Q: Which surface does this antibody Fv cover on its target, the methylated-DNA--[protein]-cysteine S-methyltransferase from a candidate division Zixibacteria bacterium?

Target: MKKIYFTEFDSGKWKIYLAASDKGVVKISYGASSKFDFFAWLEDKFPGYMFEKNDSRTSAYASNIKKYINGKIKKLDIPIDLQANGFTKKVLTKLKKVPYGKTVTYGELAAMAGNPRASRAAGTACSKNPIPLVIPCHRVIAAGGRIGKYGGGERLKRKLLENEGVLGLKD

Starting Fv: VH: EVQLQQSGPELEKPGASVKISCKASGYTFTDSYMNWVKQSNGKSLEWIGNIDPEDGEISYNQKFKGRATLTVDKSSSTAYMQLKSLTSEDSAVYYCARWKLTIITFHYWGQGTTLTVSS VL: DIQMTQSPASLSASVGETVTITCRASKNIKRRLAWYQQKQGKSPQLLVYNAARRVEGVPSRFSGSGSGTQFSLKINSLQPEDFGSYYCQHISSSSSTFGGGTKLEIK

Co-folded model of the target and the binder:
Amino acid sequence: MKKIYFTEFDSGKWKIYLAASDKGVVKISYGASSKFDFFAWLEDKFPGYMFEKNDSRTSAYASNIKKYINGKIKKLDIPIDLQANGFTKKVLTKLKKVPYGKTVTYGELAAMAGNPRASRAAGTACSKNPIPLVIPCHRVIAAGGRIGKYGGGERLKRKLLENEGVLGLKD
Amino acid sequence: EVQLQQSGPELEKPGASVKISCKASGYTFTDSYMNWVKQSNGKSLEWIGNIDPEDGEISYNQKFKGRATLTVDKSSSTAYMQLKSLTSEDSAVYYCARWKLTIITFHYWGQGTTLTVSS
Amino acid sequence: DIQMTQSPASLSASVGETVTITCRASKNIKRRLAWYQQKQGKSPQLLVYNAARRVEGVPSRFSGSGSGTQFSLKINSLQPEDFGSYYCQHISSSSSTFGGGTKLEIK
């Protein structure tokens, strides 16, 4: 009876899967994620739900994400339905507030989330981010100006940061 | 309606090769992995491997790696499983199977292809 | 790799009885477990996926349960058409493992 709506679309060379509940976006996958992993995540988080491909319910989200990746808009004002708890939720909630064009290190993000000594755990929380782009994990960098890892690959991370005016990050 | 139509029974000699086909209809062929399953003695089920028809990526069960080859022909919506260096242990029923888009388990199965390997 | 231990290997029961088939995974597989029925001479048919989710049209007398490493398929009020073989399966993106099967014979 309860439903999750999903769509698949391309943005340049990146294939993107997106899922949404009635409350908003629940999952965005790209880069190394497989079709299996996307639906397995949905099954884990939404047991008993129907998963329905529904472009009309998701087209505005997809359109805005394409524009964002291409630098045409600076803000993803998209409702979300965040499936996270504990420290991961604290980290992702603070990360959502990092402004366009700004970056933080993993240590700074850990401090924002209330535990300045938990930089490794903040990194783990970023890797568990179900809604990249809207929760801007690409804005989290490693110490020393190093770009750090990203679920969509370094090339996408660098493109997003360059769109935002953040240049010159080291490998 | 989704259908997986497999090629007919095969009789082969030890050392030969066989290629079994699975023609898909009723869905977009590239939406789902195609899986192959061996059933020995009407009981034991063994997964052989899968292939993603979209990009040709393959995963094999190590037991079959080197002997089984999975391929697809997108233009005919047909998947193939080739098995070489046959022995009597390869006598079995072979199935193709795929998931239903959002149900990531084997919802659709072909009718099976019986392979008999005897001298 | 994941090993699936299914029991019992065979089972005889009367119409109207309740039977339970079990499956144990060698590692935590969350709810990545399916149950299949195979009638003699036919392809396997999916009954339950994600441990407890019945496929549409499967009678409610079939119920799956469990998570982690221990799983069960329960058949309430056994009917003559329920005889056949049953298999559990773990699946991931790059592998799959079936249990050894359970042959259910109606007395």
């Amino acid at each position: 009876m309860k439903k999750i709506y999903f769509t698949e679309f391309d943005s340049g060379k990146w294939k993107i899967y997106l899922a949404a509940s009635d409350k908003g976006v629940v999952k965005i996958s790209y880069g190394a994620s497989s079709k299996f992993d996307f639906f397995a995540w949905l099954e884990d988080k939404f047991p008993g739900y129907m998963f329905e491909k529904n472009d009309s319910r998701t087209s505005a989200y997809a359109s805005n994400i394409k524009k964002y990746i291409n630098g045409k808009i600076k803000k993803l004002d998209i409702p979300i339905d965040l499936q996270a708890n504990g420290f991961t939720k604290k980290v992702l909630t603070k990360l959502k507030k990092v402004p366009y064009g700004k970056t933080v290190t993993y240590g700074e993000l850990a401090a924002m989330a209330g535990n300045p000594r938990a930089s490794r755990a903040a990194g783990t929380a970023c890797s568990k981010n179900p809604i990249p782009l809207v929760i801007p994990c690409h804005r989290v960098i490693a110490a020393g100006g190093r770009i750090g890892k990203y679920g969509g690959g370094e090339r996408l991370k660098r493109k997003l940061l360059e769109n935002e005016g953040v240049l010159g990050l080291k490998d | 309606e989704v259908q997986l139509q497999q090629s007919g029974p095969e009789l082969e000699k030890p050392g030969a090769s066989v290629k079994i086909s699975c023609k898909a209809s009723g869905y977009t062929f590239t939406d789902s992995y195609m899986n192959w399953v061996k059933q020995s003695n009407g009981k034991s089920l063994e997964w052989i491997g899968n292939i993603d028809p979209e990009d040709g990526e393959i995963s094999y069960n190590q037991k079959f790696k080197g002997r089984a080859t999975l391929t697809v022909d997108k233009s005919s919506s047909t998947a193939y499983m080739q098995l070489k260096s046959l022995t009597s242990e390869d006598s079995a029923v072979y199935y193709c199977a795929r998931w239903k888009l959002t149900i990531i388990t084997f919802h659709y199965w072909g009718q099976g292809t019986t392979l008999t390997v005897s001298s | 790799d994941i090993q699936m231990t299914q029991s019992p290997a065979s089972l005889s029961a009367s119409v109207g009885e309740t039977v339970t088939i079990t499956c144990r995974a060698s590692k935590n597989i969350k709810r990545r477990l399916a149950w299949y029925q195979q009638k003699q001479g036919k392809s396997p048919q999916l009954l339950v996926y994600n441990a407890a989710r019945r496929v549409e049209g499967v009678p409610s007398r079939f119920s799956g349960s469990g998570s982690g490493t221990q799983f069960s398929l329960k058949i309430n009020s056994l009917q003559p058409e329920d005889f056949g073989s049953y298999y559990c399966q773990h699946i991931s993106s790059s592998s799959s493992t079936f249990g050894g099967g359970t042959k259910l014979e109606i007395k």

A: It covers a helix bearing target Lys35, Phe36, Phe39, Ala40, Glu43 and Asp44, along with neighbouring strands and loops. Numbering is sequential along each chain, and binder residues are marked VH or VL. The structures and binding effects, however plausible, are computed rather than measured.

Q: Does VH p.Trp99Leu favour or disfavour binding?

A: VH Trp99, in CDR-H3, rests against target Lys35 and Phe36. The substitution is predicted to favour binding, and this mutant becomes the baseline. Leucine keeps the Phe36 contact, while VH Tyr33 now reaches Phe36 and VH Leu101 reaches both target residues. Although VH Thr102 loses target Phe39, the smaller side chain may let its neighbours settle around the helix.

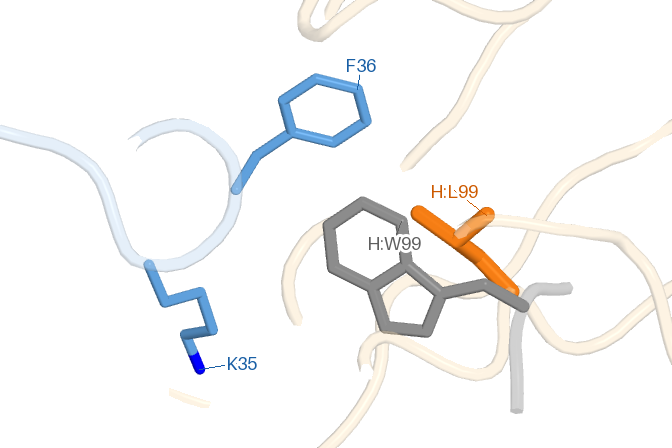
VH p.Trp99Leu beside target Lys35 and Phe36, with the old side chain gray, the new one orange and target residues blue. Throughout, dashed lines are the polar contacts of just the one model drawn; the text goes by what most predictions agree on, which may be fewer bonds.

Q: How does VH p.Asp31Asn + p.Glu54Thr rank against the baseline?

A: VH Asp31 in CDR-H1 and VH Glu54 in CDR-H2 both lie near the like-charged target Glu8, and Glu54 forms salt bridges with target Lys15 and Lys35. The two designs look equivalent in the prediction, so the baseline stays. The asparagine only grazes Glu8 and Lys35, and the threonine hydrogen-bonds to Lys35. Relief from repulsion may offset the lost salt bridges.

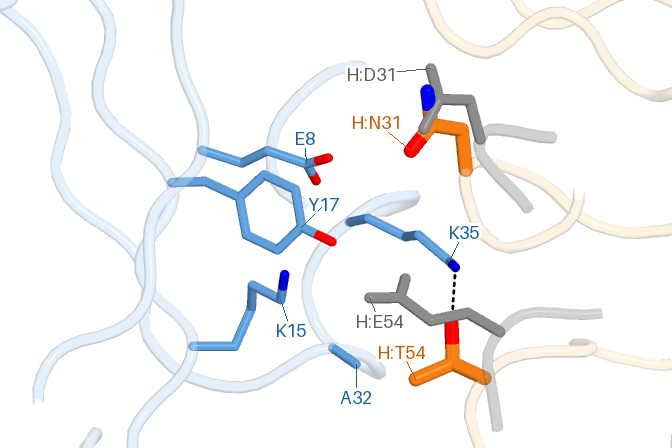
VH p.Asp31Asn + p.Glu54Thr with target Glu8, Lys15 and Lys35.

Q: How does the VH p.Ile104Lys mutant bind compared with the baseline?

A: VH Ile104, in CDR-H3, lies against target Phe36, Phe39, Ala40 and Glu43. The mutant is predicted to bind more weakly. Lysine retains all but Glu43, and VL Arg32 loses its hold on target Ala40. A charge is probably costly on this largely nonpolar patch.

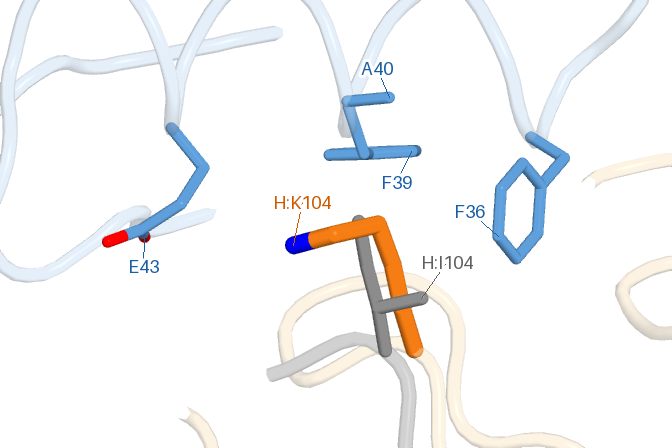
VH p.Ile104Lys with target Phe36, Phe39, Ala40 and Glu43.

Q: What does VH p.Thr102Ser + VL p.Ser93Val do for binding?

A: VH Thr102, in CDR-H3, touches target Phe6 and Phe51, while VL Ser93, in CDR-L3, touches target Phe36. The pair is predicted to disfavour binding strongly. No reliable arrangement of the complex emerges, so contacts cannot explain the loss, and neither substitution can be blamed alone.

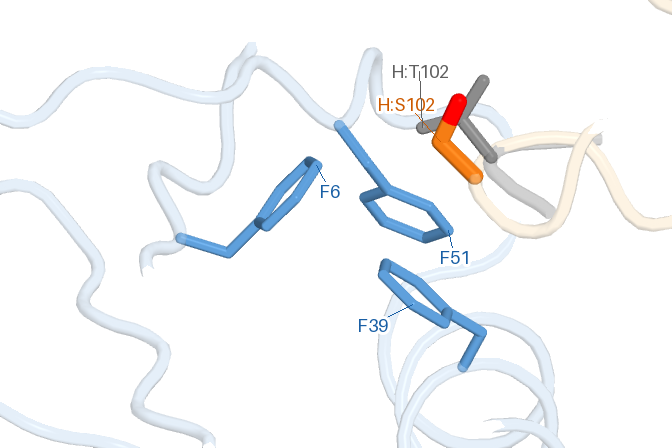
VH p.Thr102Ser with target Phe6, Phe39 and Phe51.

Q: Which is expected to bind more strongly, VL p.Arg31Met or the baseline?

A: VL Arg31, in CDR-L1, has no stable contact with the target in this baseline. Neither design is predicted to be stronger, and arginine stays. Methionine also finds no lasting partner, which probably explains the tie.

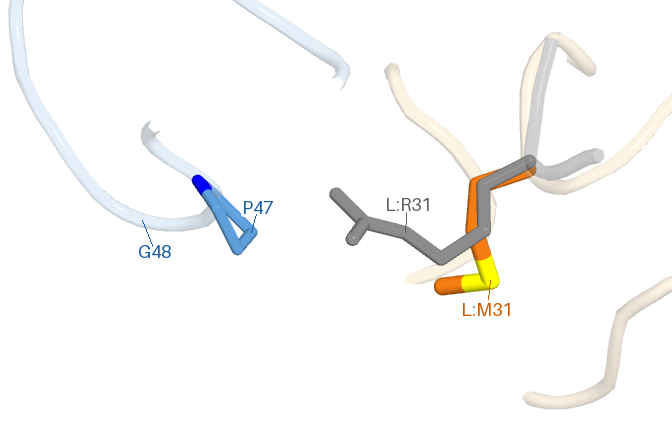
VL p.Arg31Met with target Pro47 and Gly48.

Q: And how does the neighbouring VL p.Arg32Trp compare?

A: VL Arg32 forms a salt bridge with target Asp44, leans on target Ala40 and hydrogen-bonds to its backbone. Modelled binding is far weaker for the mutant. Tryptophan lies against target Ala40 and Glu43 but makes neither polar interaction, suggesting that this acidic end of the helix needs more than bulk.

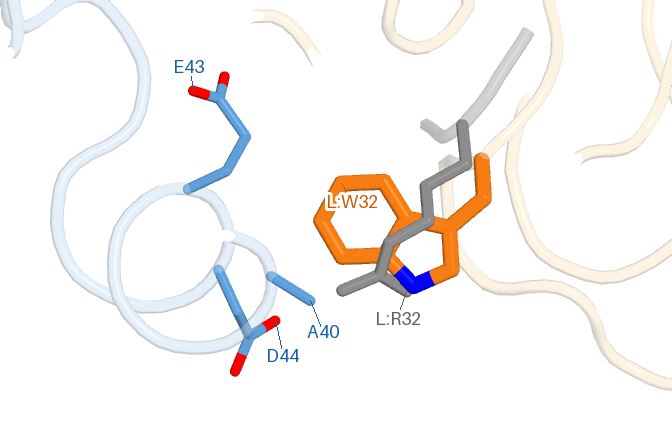
VL p.Arg32Trp with target Ala40, Glu43 and Asp44.

Q: Is VL p.Ser92Gly favourable or unfavourable?

A: VL Ser92, in CDR-L3, only brushes target Phe36. The substitution favours predicted binding and joins the baseline. Glycine makes the same marginal contact, so the contacts do not explain the gain. Its backbone freedom might help the loop sit comfortably.

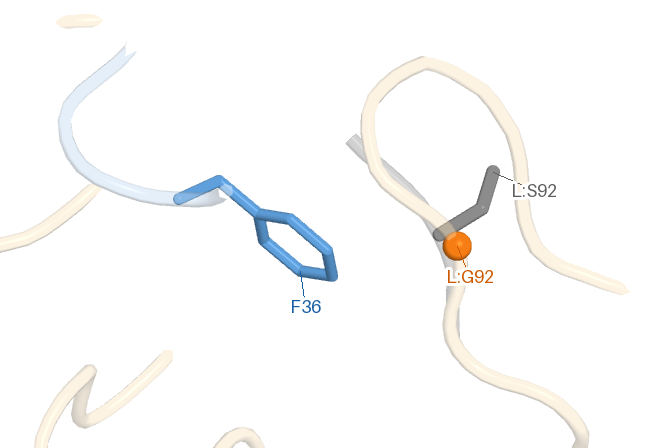
VL p.Ser92Gly with target Phe36.

Q: Where does VH p.Leu99Gly + p.Ile104Leu + p.Thr105Ser + VL p.Leu33Val rank?

A: VH Leu99 touches target Phe36, and VH Ile104 touches target Phe36 and Ala40. VH Thr105 and VL Leu33 have no consistent target contact. The baseline is predicted to bind far more strongly. The mutant cannot be placed on the target with confidence. Removing the side chain at VH 99 could leave a cavity, but that change is not isolated.

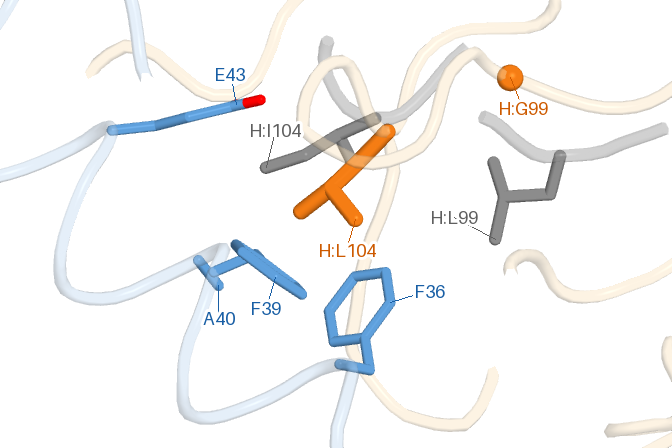
VH p.Leu99Gly + p.Ile104Leu with target Phe36, Phe39, Ala40 and Glu43.

Q: How does VH p.Asp52Tyr bind relative to the baseline?

A: VH Asp52, in CDR-H2, makes a salt bridge with target Lys35. The mutant is expected to bind much more weakly. Tyrosine presses against Lys35, which now pairs with VH Asp55 and Glu57 instead of VH Glu54. The bulky ring may disturb the way the loop fits around that lysine.

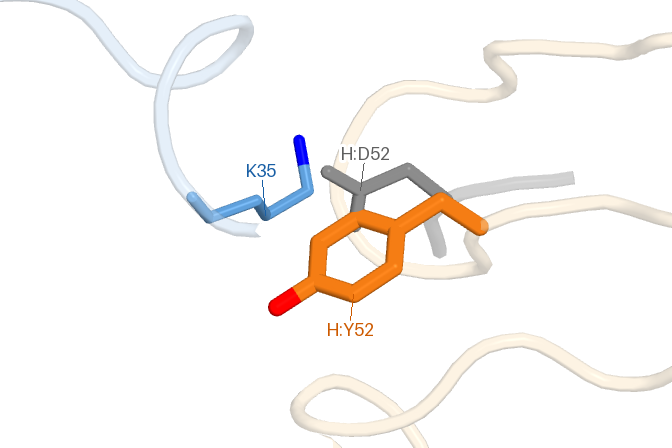
VH p.Asp52Tyr with target Lys35.

Q: Does VH p.Thr102Tyr help or hinder binding?

A: VH Thr102 sits on the strand residues Phe6 and Phe51 of the target. The substitution strongly disfavours computed binding. Tyrosine keeps Phe6 but trades Phe51 for target Phe39. This aromatic cluster may have room for only a compact side chain.

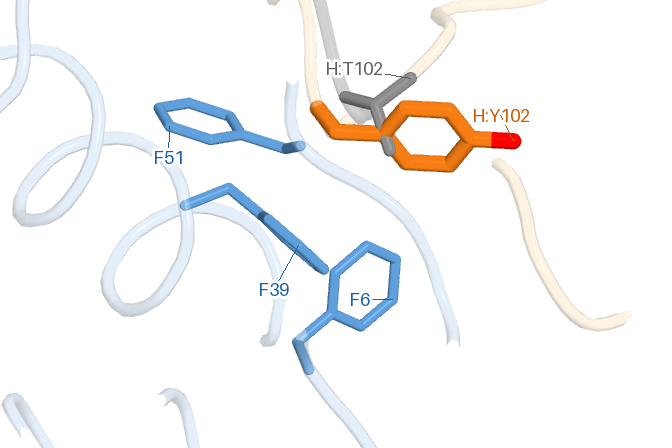
VH p.Thr102Tyr with target Phe6, Phe39 and Phe51.

Q: Which ranks higher, VH p.Tyr33Gln + p.Glu54Asp + VL p.Asn50His + p.Ser93Ile or the baseline?

A: VH Tyr33 touches target Lys35, and VH Glu54 bridges target Lys15 and Lys35. VL Asn50, in CDR-L2, hydrogen-bonds to target Glu43, and VL Ser93 meets target Phe36. The baseline is far stronger in the prediction. Glutamine has no lasting contact, aspartate only skims the lysines, histidine touches Glu43 without the hydrogen bond, and isoleucine stays on Phe36. The losses may add up, but their shares cannot be separated.

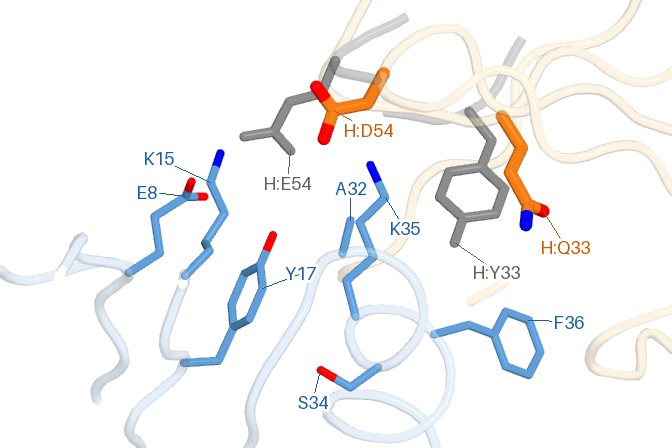
VH p.Tyr33Gln + p.Glu54Asp with target Glu8, Lys15, Lys35 and Phe36.

Q: How does VH p.Asp31Glu + p.Glu54Asp + p.Ile104Leu + VL p.Ser94Thr compare in binding?

A: VH Asp31 and Glu54 lie near target Glu8, with Glu54 bridging target Lys15 and Lys35. VH Ile104 touches target Phe36 and Ala40, and VL Ser94 has no regular target partner. The mutant is predicted to bind more tightly and becomes the baseline.

VH Glu31, still near Glu8, gains a salt bridge to target Lys53. VH Asp54 keeps both lysines, and VH Leu104 adds target Phe39, though VH Leu101 loses Phe36. The added charge pair and packing are plausible causes, but no single substitution can take the credit.

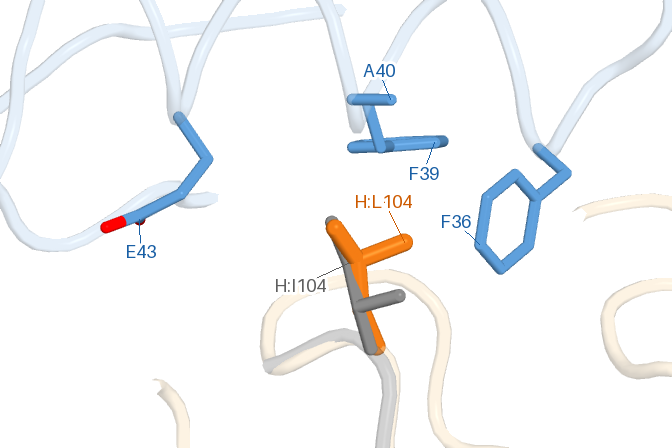
VH p.Ile104Leu with target Phe36, Phe39, Ala40 and Glu43.

Q: Does VH p.Ser32Asp + p.Thr105Ser favour or disfavour binding?

A: Neither VH Ser32 in CDR-H1 nor VH Thr105 in CDR-H3 steadily touches the target. The pair is predicted to favour binding and is carried forward. The new residues make no stable contact either, yet VH Tyr33 gains a hydrogen bond to the backbone of target Phe36, VH Leu101 regains Phe36, and VH Thr102 reaches target Phe39. The effect is probably indirect, through loop shape.

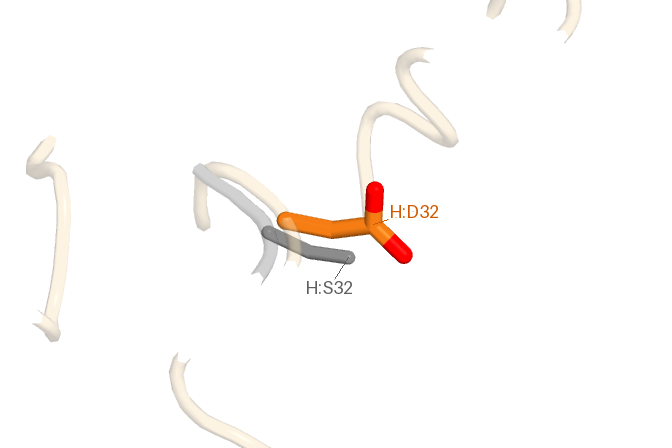
VH p.Ser32Asp, with no target residue near enough to be drawn.

Q: How does VH p.Asp52Pro rank against this baseline?

A: VH Asp52 lies against target Lys35 and forms a salt bridge with it. The designs look equivalent in predicted binding, so aspartate stays. Proline has no steady contact, and VH Tyr33 also leaves Lys35. The salt bridge thus seems dispensable here, which suggests that tyrosine's earlier penalty comes from its size.

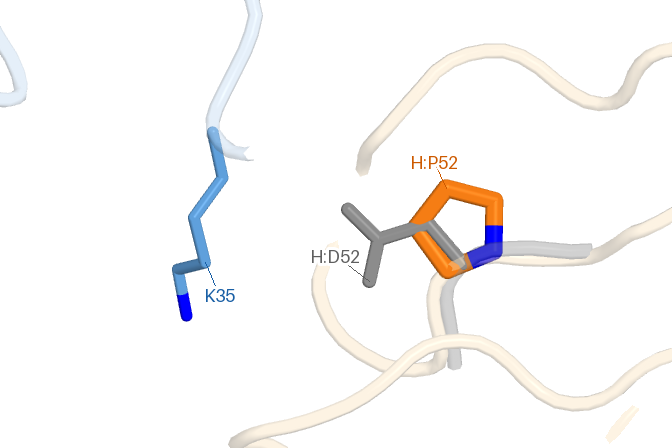
VH p.Asp52Pro with target Lys35.

Q: How does the VH p.Leu104Arg mutant bind by comparison?

A: VH Leu104 now contacts target Phe36, Phe39, Ala40 and Glu43. The mutant binds more weakly in the prediction. Arginine keeps these contacts and adds a salt bridge to Glu43, but VL Arg31 loses its hydrogen bond to the Glu43 backbone, and VL Arg32 lets go of Ala40. Like lysine, it seems to unsettle the positively charged CDR-L1 nearby.

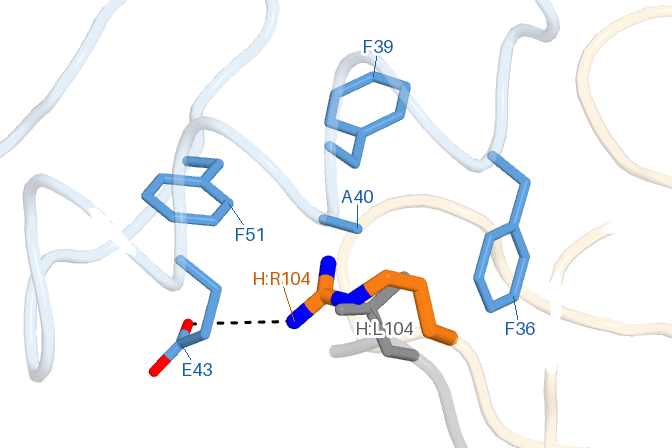
VH p.Leu104Arg with target Phe36, Phe39, Ala40, Glu43 and Phe51.

Q: What effect does VH p.Asp54Glu have on binding?

A: VH Asp54 pairs with target Lys15 and Lys35, close to target Glu8. The substitution is predicted neither to favour nor to disfavour binding, and the baseline stands. Glutamate keeps the same charge partners and adds some packing on Lys35, so either acid appears to serve.

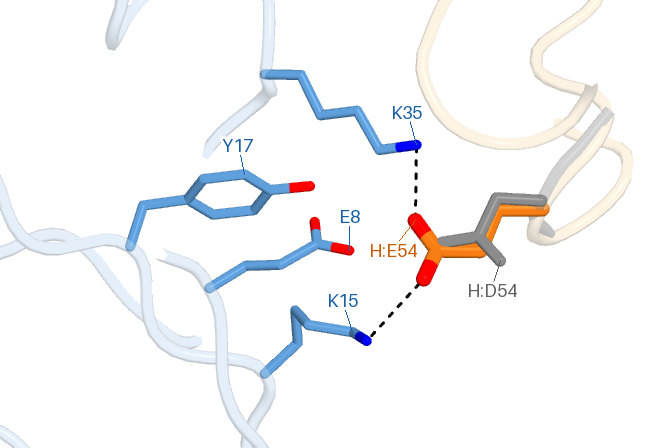
VH p.Asp54Glu with target Glu8, Lys15, Tyr17 and Lys35.

Q: Between VL p.Ser93Ala and the baseline, which ranks higher?

A: VL Ser93 rests on target Phe36. Their computed binding is about equal, and serine stays. Alanine keeps the contact, so the hydroxyl seems unnecessary. The larger valine and isoleucine appear only in much poorer mutants, although always with other substitutions.

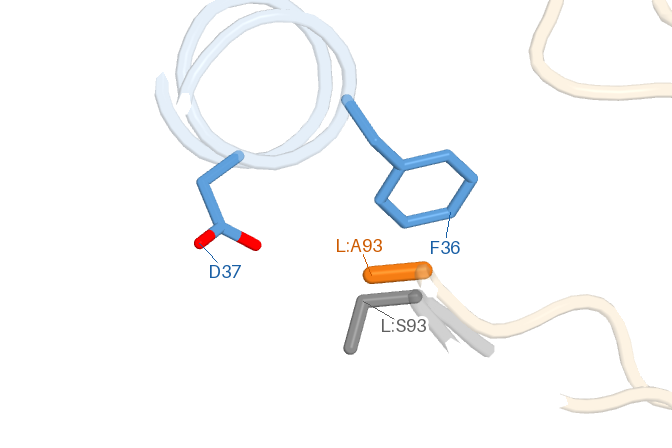
VL p.Ser93Ala with target Phe36 and Asp37.

Q: Which design is best overall?

A: It is the one carrying VH p.Asp31Glu + p.Ser32Asp + p.Glu54Asp + p.Trp99Leu + p.Ile104Leu + p.Thr105Ser + VL p.Ser92Gly + p.Ser94Thr. It is predicted to bind far better than the starting Fv, and its interface is modelled with confidence.

Its sequence: VH: EVQLQQSGPELEKPGASVKISCKASGYTFTEDYMNWVKQSNGKSLEWIGNIDPDDGEISYNQKFKGRATLTVDKSSSTAYMQLKSLTSEDSAVYYCARLKLTILSFHYWGQGTTLTVSS VL: DIQMTQSPASLSASVGETVTITCRASKNIKRRLAWYQQKQGKSPQLLVYNAARRVEGVPSRFSGSGSGTQFSLKINSLQPEDFGSYYCQHIGSTSSTFGGGTKLEIK

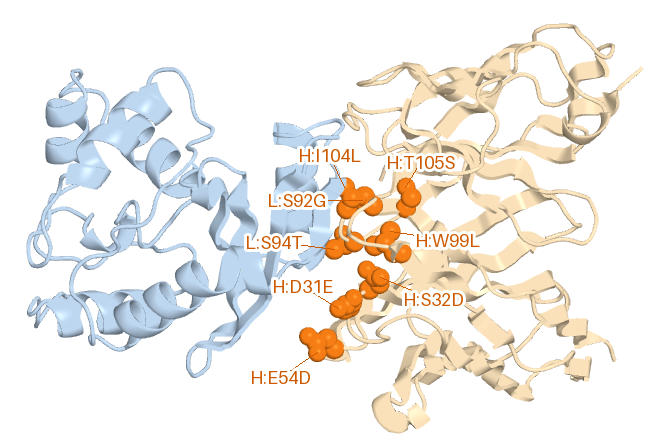
The whole final complex, with the target pale blue, the binder pale orange and side chains that differ from the start as orange spheres.

Q: What does this target want from a binder?

A: The predictions favour a nonpolar centre with complementary charges on either side. In the centre, leucines at VH 99, 101 and 104 cover the patch around target Phe36 and Phe39, helped by VH Tyr33, VL Ile91 and a small residue at VL 93. A compact VH Thr102 fits among target Phe6, Phe39 and Phe51.

On one side, acids at VH 31 and 54 face target Lys53, Lys15 and Lys35, although individual salt bridges there seem replaceable. On the other, VL Lys30, Arg31, Arg32 and Asn50 meet target Glu43 and Asp44, with the clearest case for keeping Arg32. Positions with little direct contact also count, since the predictions favour VL Gly92 and the pair VH Asp32 and Ser105.

They argue against a positive charge at VH 104 and against large aromatic side chains at VH 52, VH 99, VH 102 and VL 32.